The surface this antibody Fv covered on its target, a DUF5348 domain-containing protein from Pseudomonadota, was made of strands and their connecting loops. It offered a small hydrophobic patch alongside a mix of charged, polar and aromatic side chains.

Target sequence: MNIQSAVKNAYDRIECNGVEFTSGDVVQVLINGEWLLTRIEHNGREYYSIDGYQLIGNPVKYPNQD

Starting Fv: VH: QVQLVQSGAEVKKPGSSVKVSCKASGGSLSDFEISWVRQAPGQGLEWMGWILPIFDMANYAQKFQGRVIITADESSNTAYMELNSLKSEDTAVYYCAKRPARFNRDYPSDGGRAFDIWGQGTMVTVSS VL: DIVLTQTPLSLPVSLGDQASISCRSSQSLLGSSGNSYLHWYLQKPGQSPKLLIYKASNRASGVPDRFSGSGSGTDFTLKISRVEAEDLGVYFCSQDGFTGPYTFGAGTKLELK

Predicted complex (target, then binder):
């Protein structure tokens, strides 16, 4: 199964691989081959990573729990 | 059952600081997202910021950036909110409240992502 | 920015009346699951807020069935079929689909005539 990149869905939210994300979600985003932990928030215009990672165009998932 | 118990009321002078505690019982603080919300007399609810101790994450509303520090002490199961450079308009009741943490592919719980448990509130009065 | 607008701001009632409170969001709170990211709280005098309704229409544990929530997307209503004395206080709507300086509506005070 191919890893899908995140897109903006019809509800104006971030969606990746059938999962919709919104403000307050802690996720991992794949940047340069590495899954980086971050949190999604909204600034009144768009959803963004609090750590400044680009979400749209990269794979995004909930982190695995250990 | 999870409970949040806050420290007692405080009277402060302008320019000073206040640190309000929020002790959790019936669950581990490190599993919660704790927000701080204040309410000036006769006013609505104003969100200040949050902490998520399990990932060592915290962030603040822009209005309070630079004046507020939100921390957690996992050994005492207590969250703290410190507000610096107090002004008379900071007179309010300060609440801590918990939300389910959003880091797992879970179905929405019965409480969903709502603030399901609130502390009793801490009155902070700033007067000259 | 997302704005939650509550109407009315004050709702005088007699005990036993039906009450209806509106919350409108400037942007849709509807998610792909069909749920709306809107919640209702009651703050009784001298108390902290308490969750009443989550995800627009689901009563929280222990909330009497005279409380009901409805609506989807941008328009939401909280109804009380027969107001009792313990229902008096301020009702807030709140949303968790977006973050910003306004997580809560301004409130609707339910009070005796």
């Amino acid at each position: 199964m191919n890893i899908q990149s995140a897109v903006k869905n019809a509800y104006d939210r971030i969606e990746c691989n059938g999962v919709e994300f919104t403000s307050g979600d802690v996720v991992q985003v794949l940047i340069n081959g590495e899954w980086l932990l971050t949190r999604i928030e909204h600034n009144g215009r768009e959803y963004y990573s609090i750590d400044g990672y680009q979400l749209i165009g990269n794979p995004v998932k909930y982190p695995n729990q250990d | 059952q999870v409970q949040l118990v806050q420290s007692g009321a405080e009277v402060k002078k302008p320019g000073s600081s206040v640190k309000v505690s929020c002790k959790a019982s019936g669950g581990s603080l490190s599993d919660f997202e704790i927000s701080w919300v204040r309410q000036a007399p006769g006013q609505g609810l104003e969100w200040m910021g949050w902490i998520l101790p399990i990932f060592d994450m915290a962030n603040y509303a822009q209005k309070f950036q630079g004046r507020v520090i939100i921390t957690a002490d996992e050994s005492s199961n207590t969250a703290y909110m410190e507000l610096n450079s107090l002004k008379s308009e900071d007179t309010a009741v300060y609440y801590c409240a918990k939300r389910p943490a959003r880091f797992n592919r879970d179905y929405p719980s019965d409480g969903g992502r709502a603030f399901d448990i609130w502390g009793q509130g801490t009155m902070v009065t700033v007067s000259s | 920015d997302i704005v939650l607008t509550q109407t009315p701001l004050s709702l005088p009632v007699s005990l036993g009346d039906q009450a209806s409170i509106s919350c409108r969001s400037s942007q849709s709170l509807l998610g792909s699951s069909g749920n709306s990211y809107l919640h209702w709280y009651l703050q009784k005098p001298g108390q902290s807020p308490k969750l009443l309704i989550y995800k627009a229409s689901n009563r929280a544990s222990g909330v009497p069935d005279r409380f009901s929530g409805s609506g989807s997307g941008t328009d939401f209503t909280l109804k009380i079929s027969r107001v009792e004395a313990e229902d008096l206080g301020v009702y807030f709507c709140s949303q968790d689909g977006f973050t910003g300086p306004y997580t809560f509506g301004a409130g609707t005070k339910l009070e005796l005539k």

Both the structures and the binding changes were computed, by a model assessing predicted interfaces, and none was measured. Residues are numbered sequentially along each chain.

At the start, heavy-chain Phe55, Met57 and Phe103 covered the patch formed by target Val26 and Leu37, while heavy-chain Glu33 and Trp50 met target Arg39. The light chain lay along target Tyr11, Arg13, Glu20 and Thr22 and reached Glu41, His42 and Tyr47.

## Candidate 1

With heavy-chain Phe55Ser and Phe103Tyr, the Fv was predicted to bind far worse. Both phenylalanines had rested against target Val26, and Phe55 also against target Leu37. The model could not place the variant reliably, so its contacts were unknown. A small, polar serine would probably leave that hydrophobic patch poorly covered, although the two swaps were not tested separately.

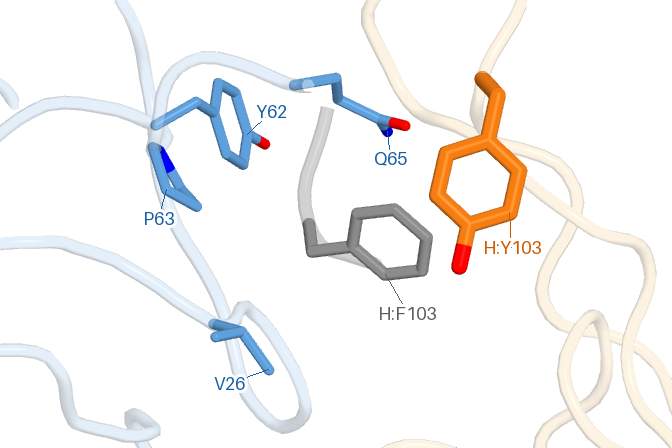
Heavy-chain Phe103Tyr, with the old side chain in gray, the new one in orange, and target Val26, Tyr62, Pro63 and Gln65 in blue. Each close-up shows one of several predicted models, with close polar atoms joined by dashes; the text goes by what most predictions agree on, which may be fewer bonds.

## Candidate 2

Pairing heavy-chain Phe55Ser with light-chain Ser32Arg made predicted affinity fall steeply. Ser32 had touched target Tyr11 and hydrogen-bonded to target Glu20, but no dependable structure showed what arginine did instead. The swap shared with the first candidate pointed to the missing ring over target Val26 and Leu37 as a likely cause.

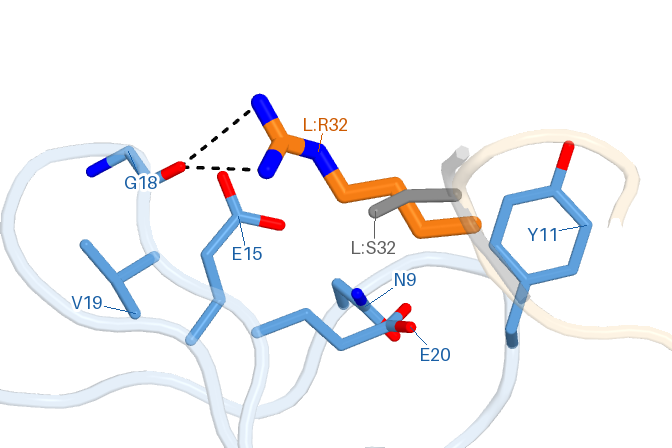
Light-chain Ser32Arg near target Tyr11, Val19 and Glu20.

## Candidate 3

Heavy-chain Glu33Gln and Phe103Gln were expected to hurt badly. Glu33 had formed a salt bridge with target Arg39, which glutamine, similar in shape but uncharged, cannot reproduce. The second swap put a polar amide where a ring had met target Val26. Either loss could have mattered, and the new binding geometry was uncertain.

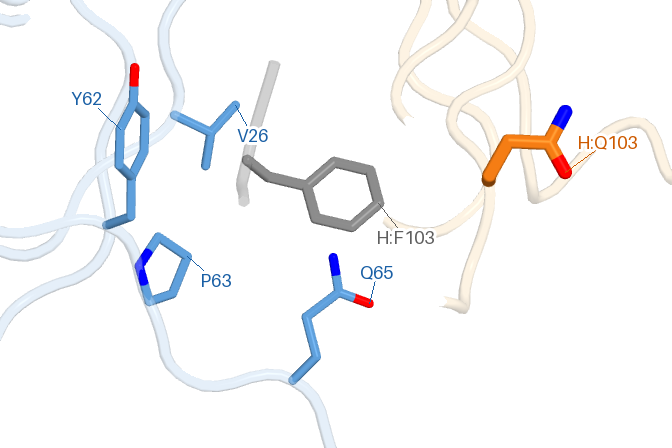
Heavy-chain Phe103Gln with target Val26, Tyr62 and Pro63.

## Candidate 4

Light-chain Gly97Glu and Phe98Asp left the Fv much less likely to bind, by the model. The Gly97 backbone had hydrogen-bonded to target Thr22 and Tyr47, and Phe98 had leaned on target His42 and Tyr47. No convincing complex emerged. Aspartate presumably gave up that ring packing, and two added negative charges may have been unwelcome near target Glu41. The starting design remained the parent sequence.

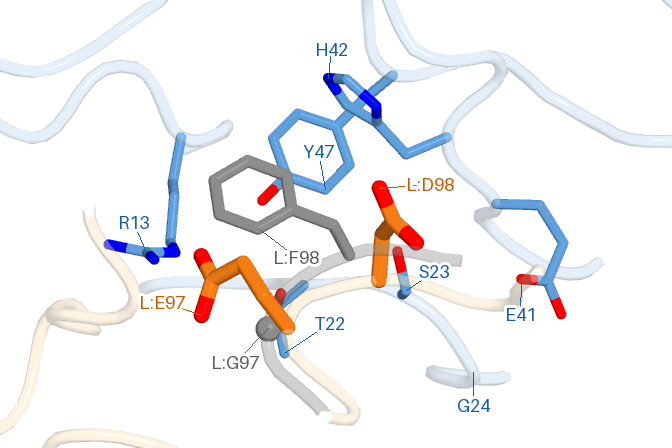
Light-chain Gly97Glu and Phe98Asp among target Thr22, Glu41, His42 and Tyr47.

## Candidate 5

When light-chain Ser32Arg and Gly97Glu were combined, predicted affinity rose sharply, and this candidate became the parent sequence. Where serine had met target Tyr11 and Glu20, the longer arginine lay against target Arg13 and Thr22, hydrogen-bonded to the Glu20 backbone and to Tyr62, and formed a salt bridge with Asp25. Light-chain Glu97 lost glycine's backbone hydrogen bonds and only grazed target Arg13, Thr22 and Ser23.

The interface also shifted elsewhere. Heavy-chain Trp50 gained a hydrogen bond to target Glu41, heavy-chain Met57 traded target Val26 for Ile50, and light-chain Gln27 bonded to the backbone of target Gly44. Heavy-chain Arg102 came off target Asp25, and light-chain Leu30 off target Tyr11.

Arginine's reach to an acidic partner was a plausible source of the gain, but neither swap was isolated. Each had already appeared in a losing candidate, so the accompanying swap evidently mattered.

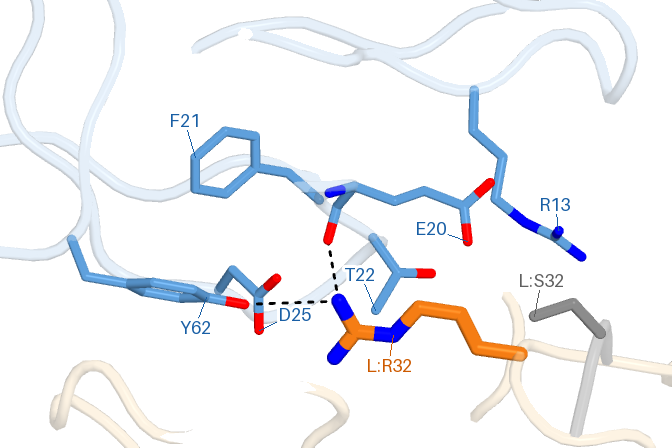
Light-chain Ser32Arg with target Arg13, Glu20, Thr22, Asp25 and Tyr62.

## Candidate 6

Light-chain Arg32Tyr and Thr99Val were predicted to impair binding severely. Tyrosine contacted only target Glu20, giving up arginine's wider network and its salt bridge to target Asp25. In the parent sequence, Thr99 had hydrogen-bonded to target Ser23 and touched Gly24. Valine, which lacks the hydroxyl, instead sat against target Glu41 with a backbone bond to His42. New bonds to target Ser23 from heavy-chain Arg113 and light-chain Glu97 apparently did not compensate.

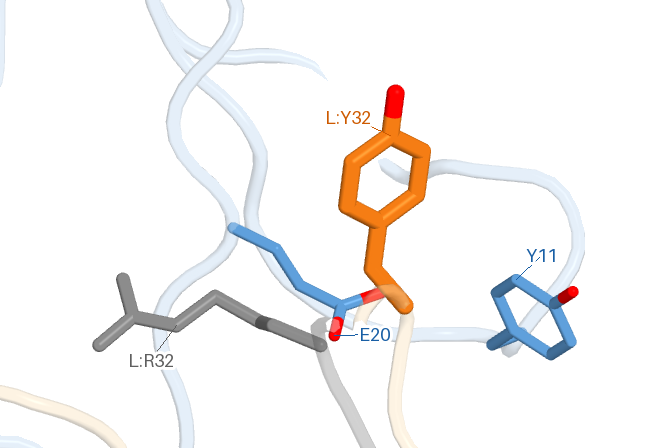
Light-chain Arg32Tyr beside target Tyr11 and Glu20.

## Candidate 7

Heavy-chain Arg102Ala, Phe103Tyr and Arg105Tyr were predicted to improve binding, and all three were carried into the parent sequence. Their own contacts did little to explain it. Before and after, position 102 only brushed target Gly24 and Val26, position 103 brushed target Val26 and Pro63, and position 105 rested on target Tyr62.

The new contacts came from heavy-chain Ser109, which settled against target Gly24 and hydrogen-bonded with Ser23 and Asp25. Removing two long, positive side chains may have let this loop sit more closely, though no single swap could be credited.

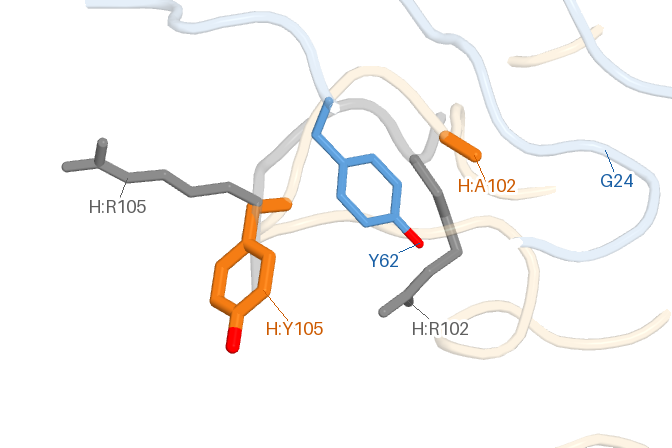
Heavy-chain Arg102Ala and Arg105Tyr with target Gly24 and Tyr62.

## Candidate 8

The candidate bearing heavy-chain Glu33Ile and light-chain Thr99Arg was predicted to bind much worse than the new parent sequence. Isoleucine could not keep the salt bridge to target Arg39, and arginine was probably too long for threonine's close hydrogen bonds to target Ser23 and Gly24. Both explanations were inferences, since the variant had no reliable placement.

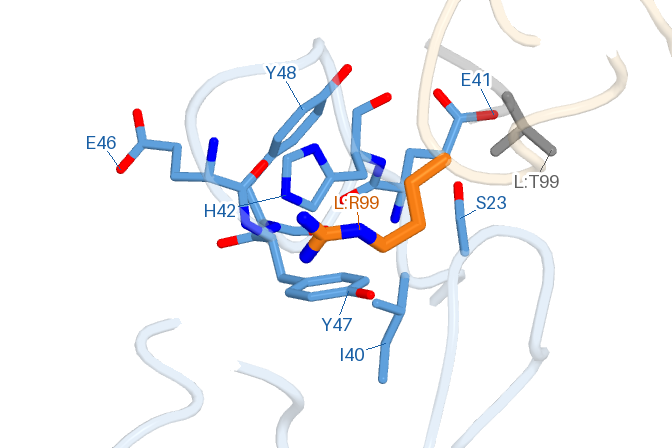
Light-chain Thr99Arg near target Ser23, Glu41, His42 and Tyr48.

## Candidate 9

Heavy-chain Ala102Arg and Tyr105Arg, together with light-chain Gly100Pro, brought a large fall in predicted affinity. The restored Arg102 made a salt bridge with target Asp25 and a backbone bond with target Val26, far more than alanine had offered. Arg105 kept the contact with target Tyr62 and added Val19. However, proline, which has no backbone NH, lost glycine's hydrogen bond with target His42 and lay against Glu41 instead.

Heavy-chain Met57 and Asn59 also left target Ile50, and heavy-chain Ser109 lost its bond to target Ser23. These scattered losses seemed to outweigh an attractive local salt bridge.

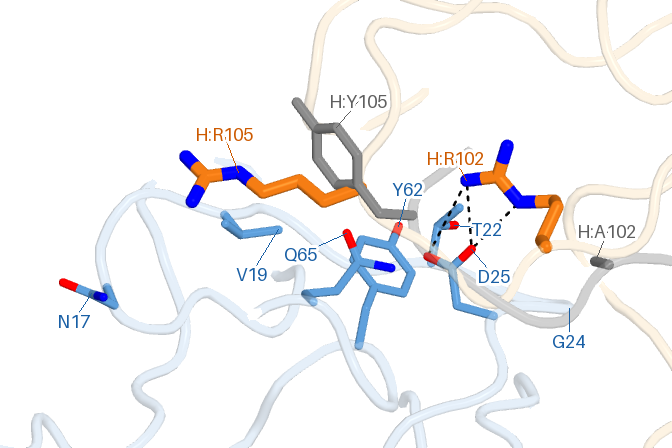
Heavy-chain Ala102Arg and Tyr105Arg among target Val19, Gly24, Asp25 and Tyr62.

## Candidate 10

By the model, heavy-chain Glu33Leu, Asn59Thr and Tyr103Trp made binding far less likely. Glu33 had paired with target Arg39, Asn59 had hydrogen-bonded to target Glu41 and touched Ile50, and Tyr103 had made only glancing contact. Without a trustworthy new structure, the lost charge was the recurring suspect, though threonine may also have been too short to reach target Glu41.

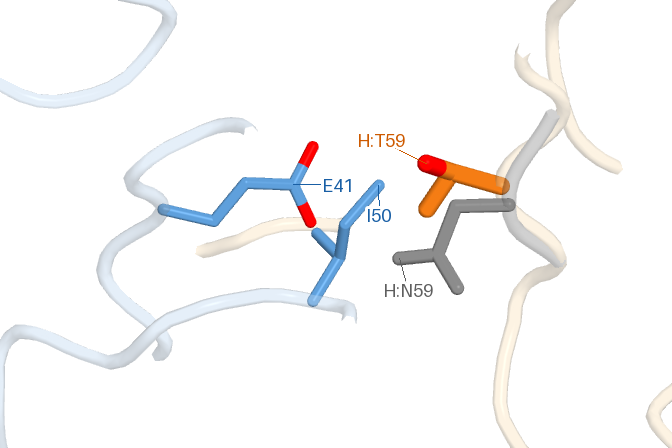
Heavy-chain Asn59Thr beside target Glu41 and Ile50.

## Candidate 11

Heavy-chain Ile54Leu with light-chain Leu30Ile and Phe98His was expected to hurt greatly. Ile54 had no consistent target contact, and Leu30 had bonded to target Arg13 through its backbone. Phe98 had covered target His42 and Gly44, so the smaller, more polar histidine was the likeliest problem. The variant's position was unresolved, and altered loop shapes could not be excluded.

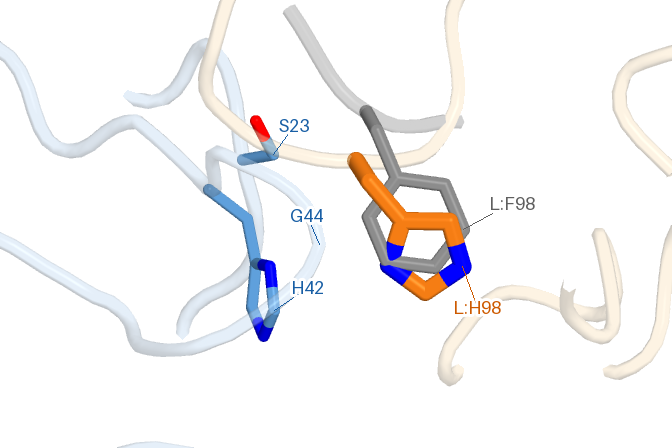
Light-chain Phe98His with target Ser23, His42 and Gly44.

## Candidate 12

Predicted affinity fell heavily with light-chain Leu30Ala and Gly100Gln. Both original residues had used their backbones, Leu30 to bond with target Arg13 and Gly100 with target His42. The replacements could in principle do the same, so these contacts did not explain the result, and the model settled on no clear arrangement. Position 100 may have needed glycine's small size or flexibility.

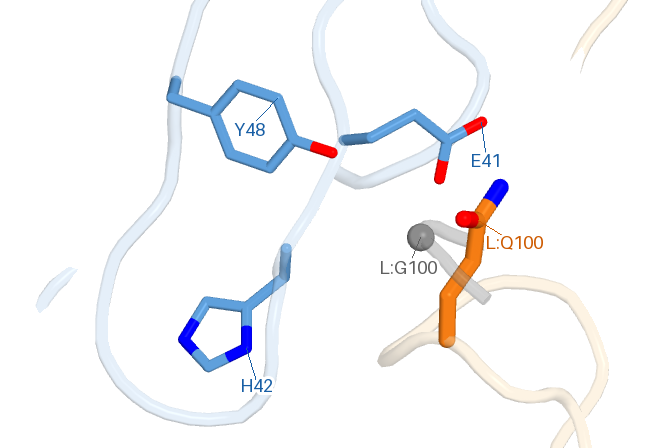
Light-chain Gly100Gln near target Glu41, His42 and Tyr48.

## Candidate 13

Heavy-chain Trp50Ser and Phe55Val, plus light-chain Phe98Ser, were predicted to impair binding strongly. Trp50 had spanned target Arg39, Glu41 and Ile50, Phe55 had covered target Val26 and Leu37, and Phe98 had met target His42 and Gly44. Shrinking all three aromatics probably stripped packing from across the interface, and no credible complex was found.

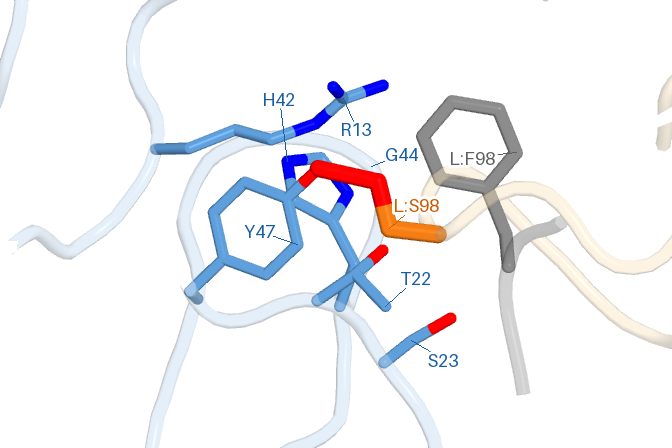
Light-chain Phe98Ser among target Ser23, His42, Gly44 and Tyr47.

## Candidate 14

With heavy-chain Ser109His and light-chain Thr99Arg, the model judged the Fv far less likely to bind. The two small hydroxyl-bearing residues had together hydrogen-bonded along target Ser23, Gly24 and Asp25. Bulkier side chains plausibly crowded this closely held stretch, although the prediction was too uncertain to show how.

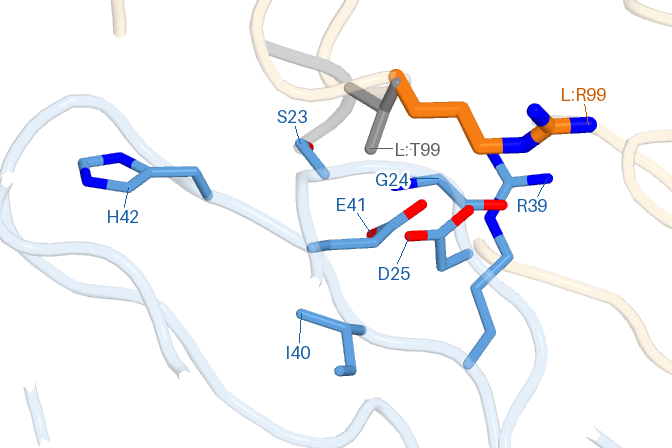
Light-chain Thr99Arg with target Ser23, Gly24, Asp25 and Glu41.

## Candidate 15

Heavy-chain Phe55Tyr and Tyr105Gln, with light-chain Phe98Leu, gave a candidate predicted to bind far worse. The swaps added a hydroxyl at the contact with hydrophobic target Val26 and Leu37, removed the ring against target Tyr62, and removed another against target His42 and Gly44. The new contacts could not be established, but even conservative replacements for the phenylalanines may have fitted poorly.

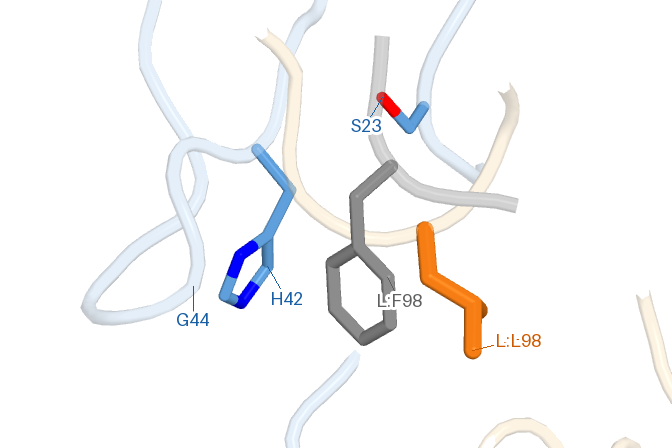
Light-chain Phe98Leu beside target Ser23, His42 and Gly44.

## Candidate 16

Heavy-chain Glu33Leu and light-chain Thr99Val were expected to hurt substantially. Both roughly preserved size while removing a polar group: the carboxylate that had paired with target Arg39, and the hydroxyl at target Ser23 and Gly24. The variant could not be positioned with confidence, and the result suggested that bulk alone was insufficient at one or both sites.

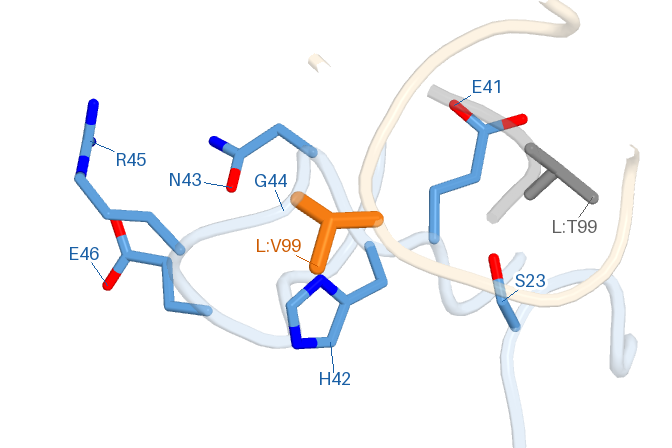
Light-chain Thr99Val near target Ser23, Glu41 and His42.

## What the predictions favored

The best design was candidate 7, predicted to bind far better than the start and modelled with a confident interface. It carried light-chain Ser32Arg and Gly97Glu and heavy-chain Arg102Ala, Phe103Tyr and Arg105Tyr.

Final Fv: VH: QVQLVQSGAEVKKPGSSVKVSCKASGGSLSDFEISWVRQAPGQGLEWMGWILPIFDMANYAQKFQGRVIITADESSNTAYMELNSLKSEDTAVYYCAKRPAAYNYDYPSDGGRAFDIWGQGTMVTVSS VL: DIVLTQTPLSLPVSLGDQASISCRSSQSLLGRSGNSYLHWYLQKPGQSPKLLIYKASNRASGVPDRFSGSGSGTDFTLKISRVEAEDLGVYFCSQDEFTGPYTFGAGTKLELK

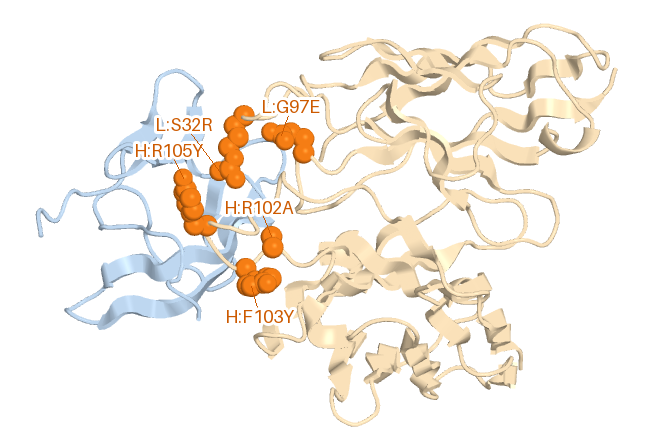
The whole final complex, with the target in pale blue, the binder in pale orange and side chains that differ from the start as orange spheres.

Every candidate combined swaps, so preferences at single positions remained inferences. The predictions favored complementary charges: heavy-chain Glu33 against target Arg39, light-chain Arg32 against target Asp25, and light-chain Glu97, which in the final model formed a salt bridge with target Arg13. They favored aromatic packing from heavy-chain Phe55 on target Val26 and Leu37, heavy-chain Trp50 across target Arg39, Glu41 and Ile50, heavy-chain Tyr105 on target Tyr62, and light-chain Phe98 on target His42 and Gly44. Small residues suited the closest approaches, with heavy-chain Ser109 and light-chain Thr99 bonding along target Ser23 to Asp25, and light-chain Gly100 meeting the backbone of target His42.

The changes to avoid, by these predictions, were neutralizing heavy-chain Glu33, replacing heavy-chain Phe55 or light-chain Phe98, enlarging those small residues, and removing the hydroxyl of light-chain Thr99.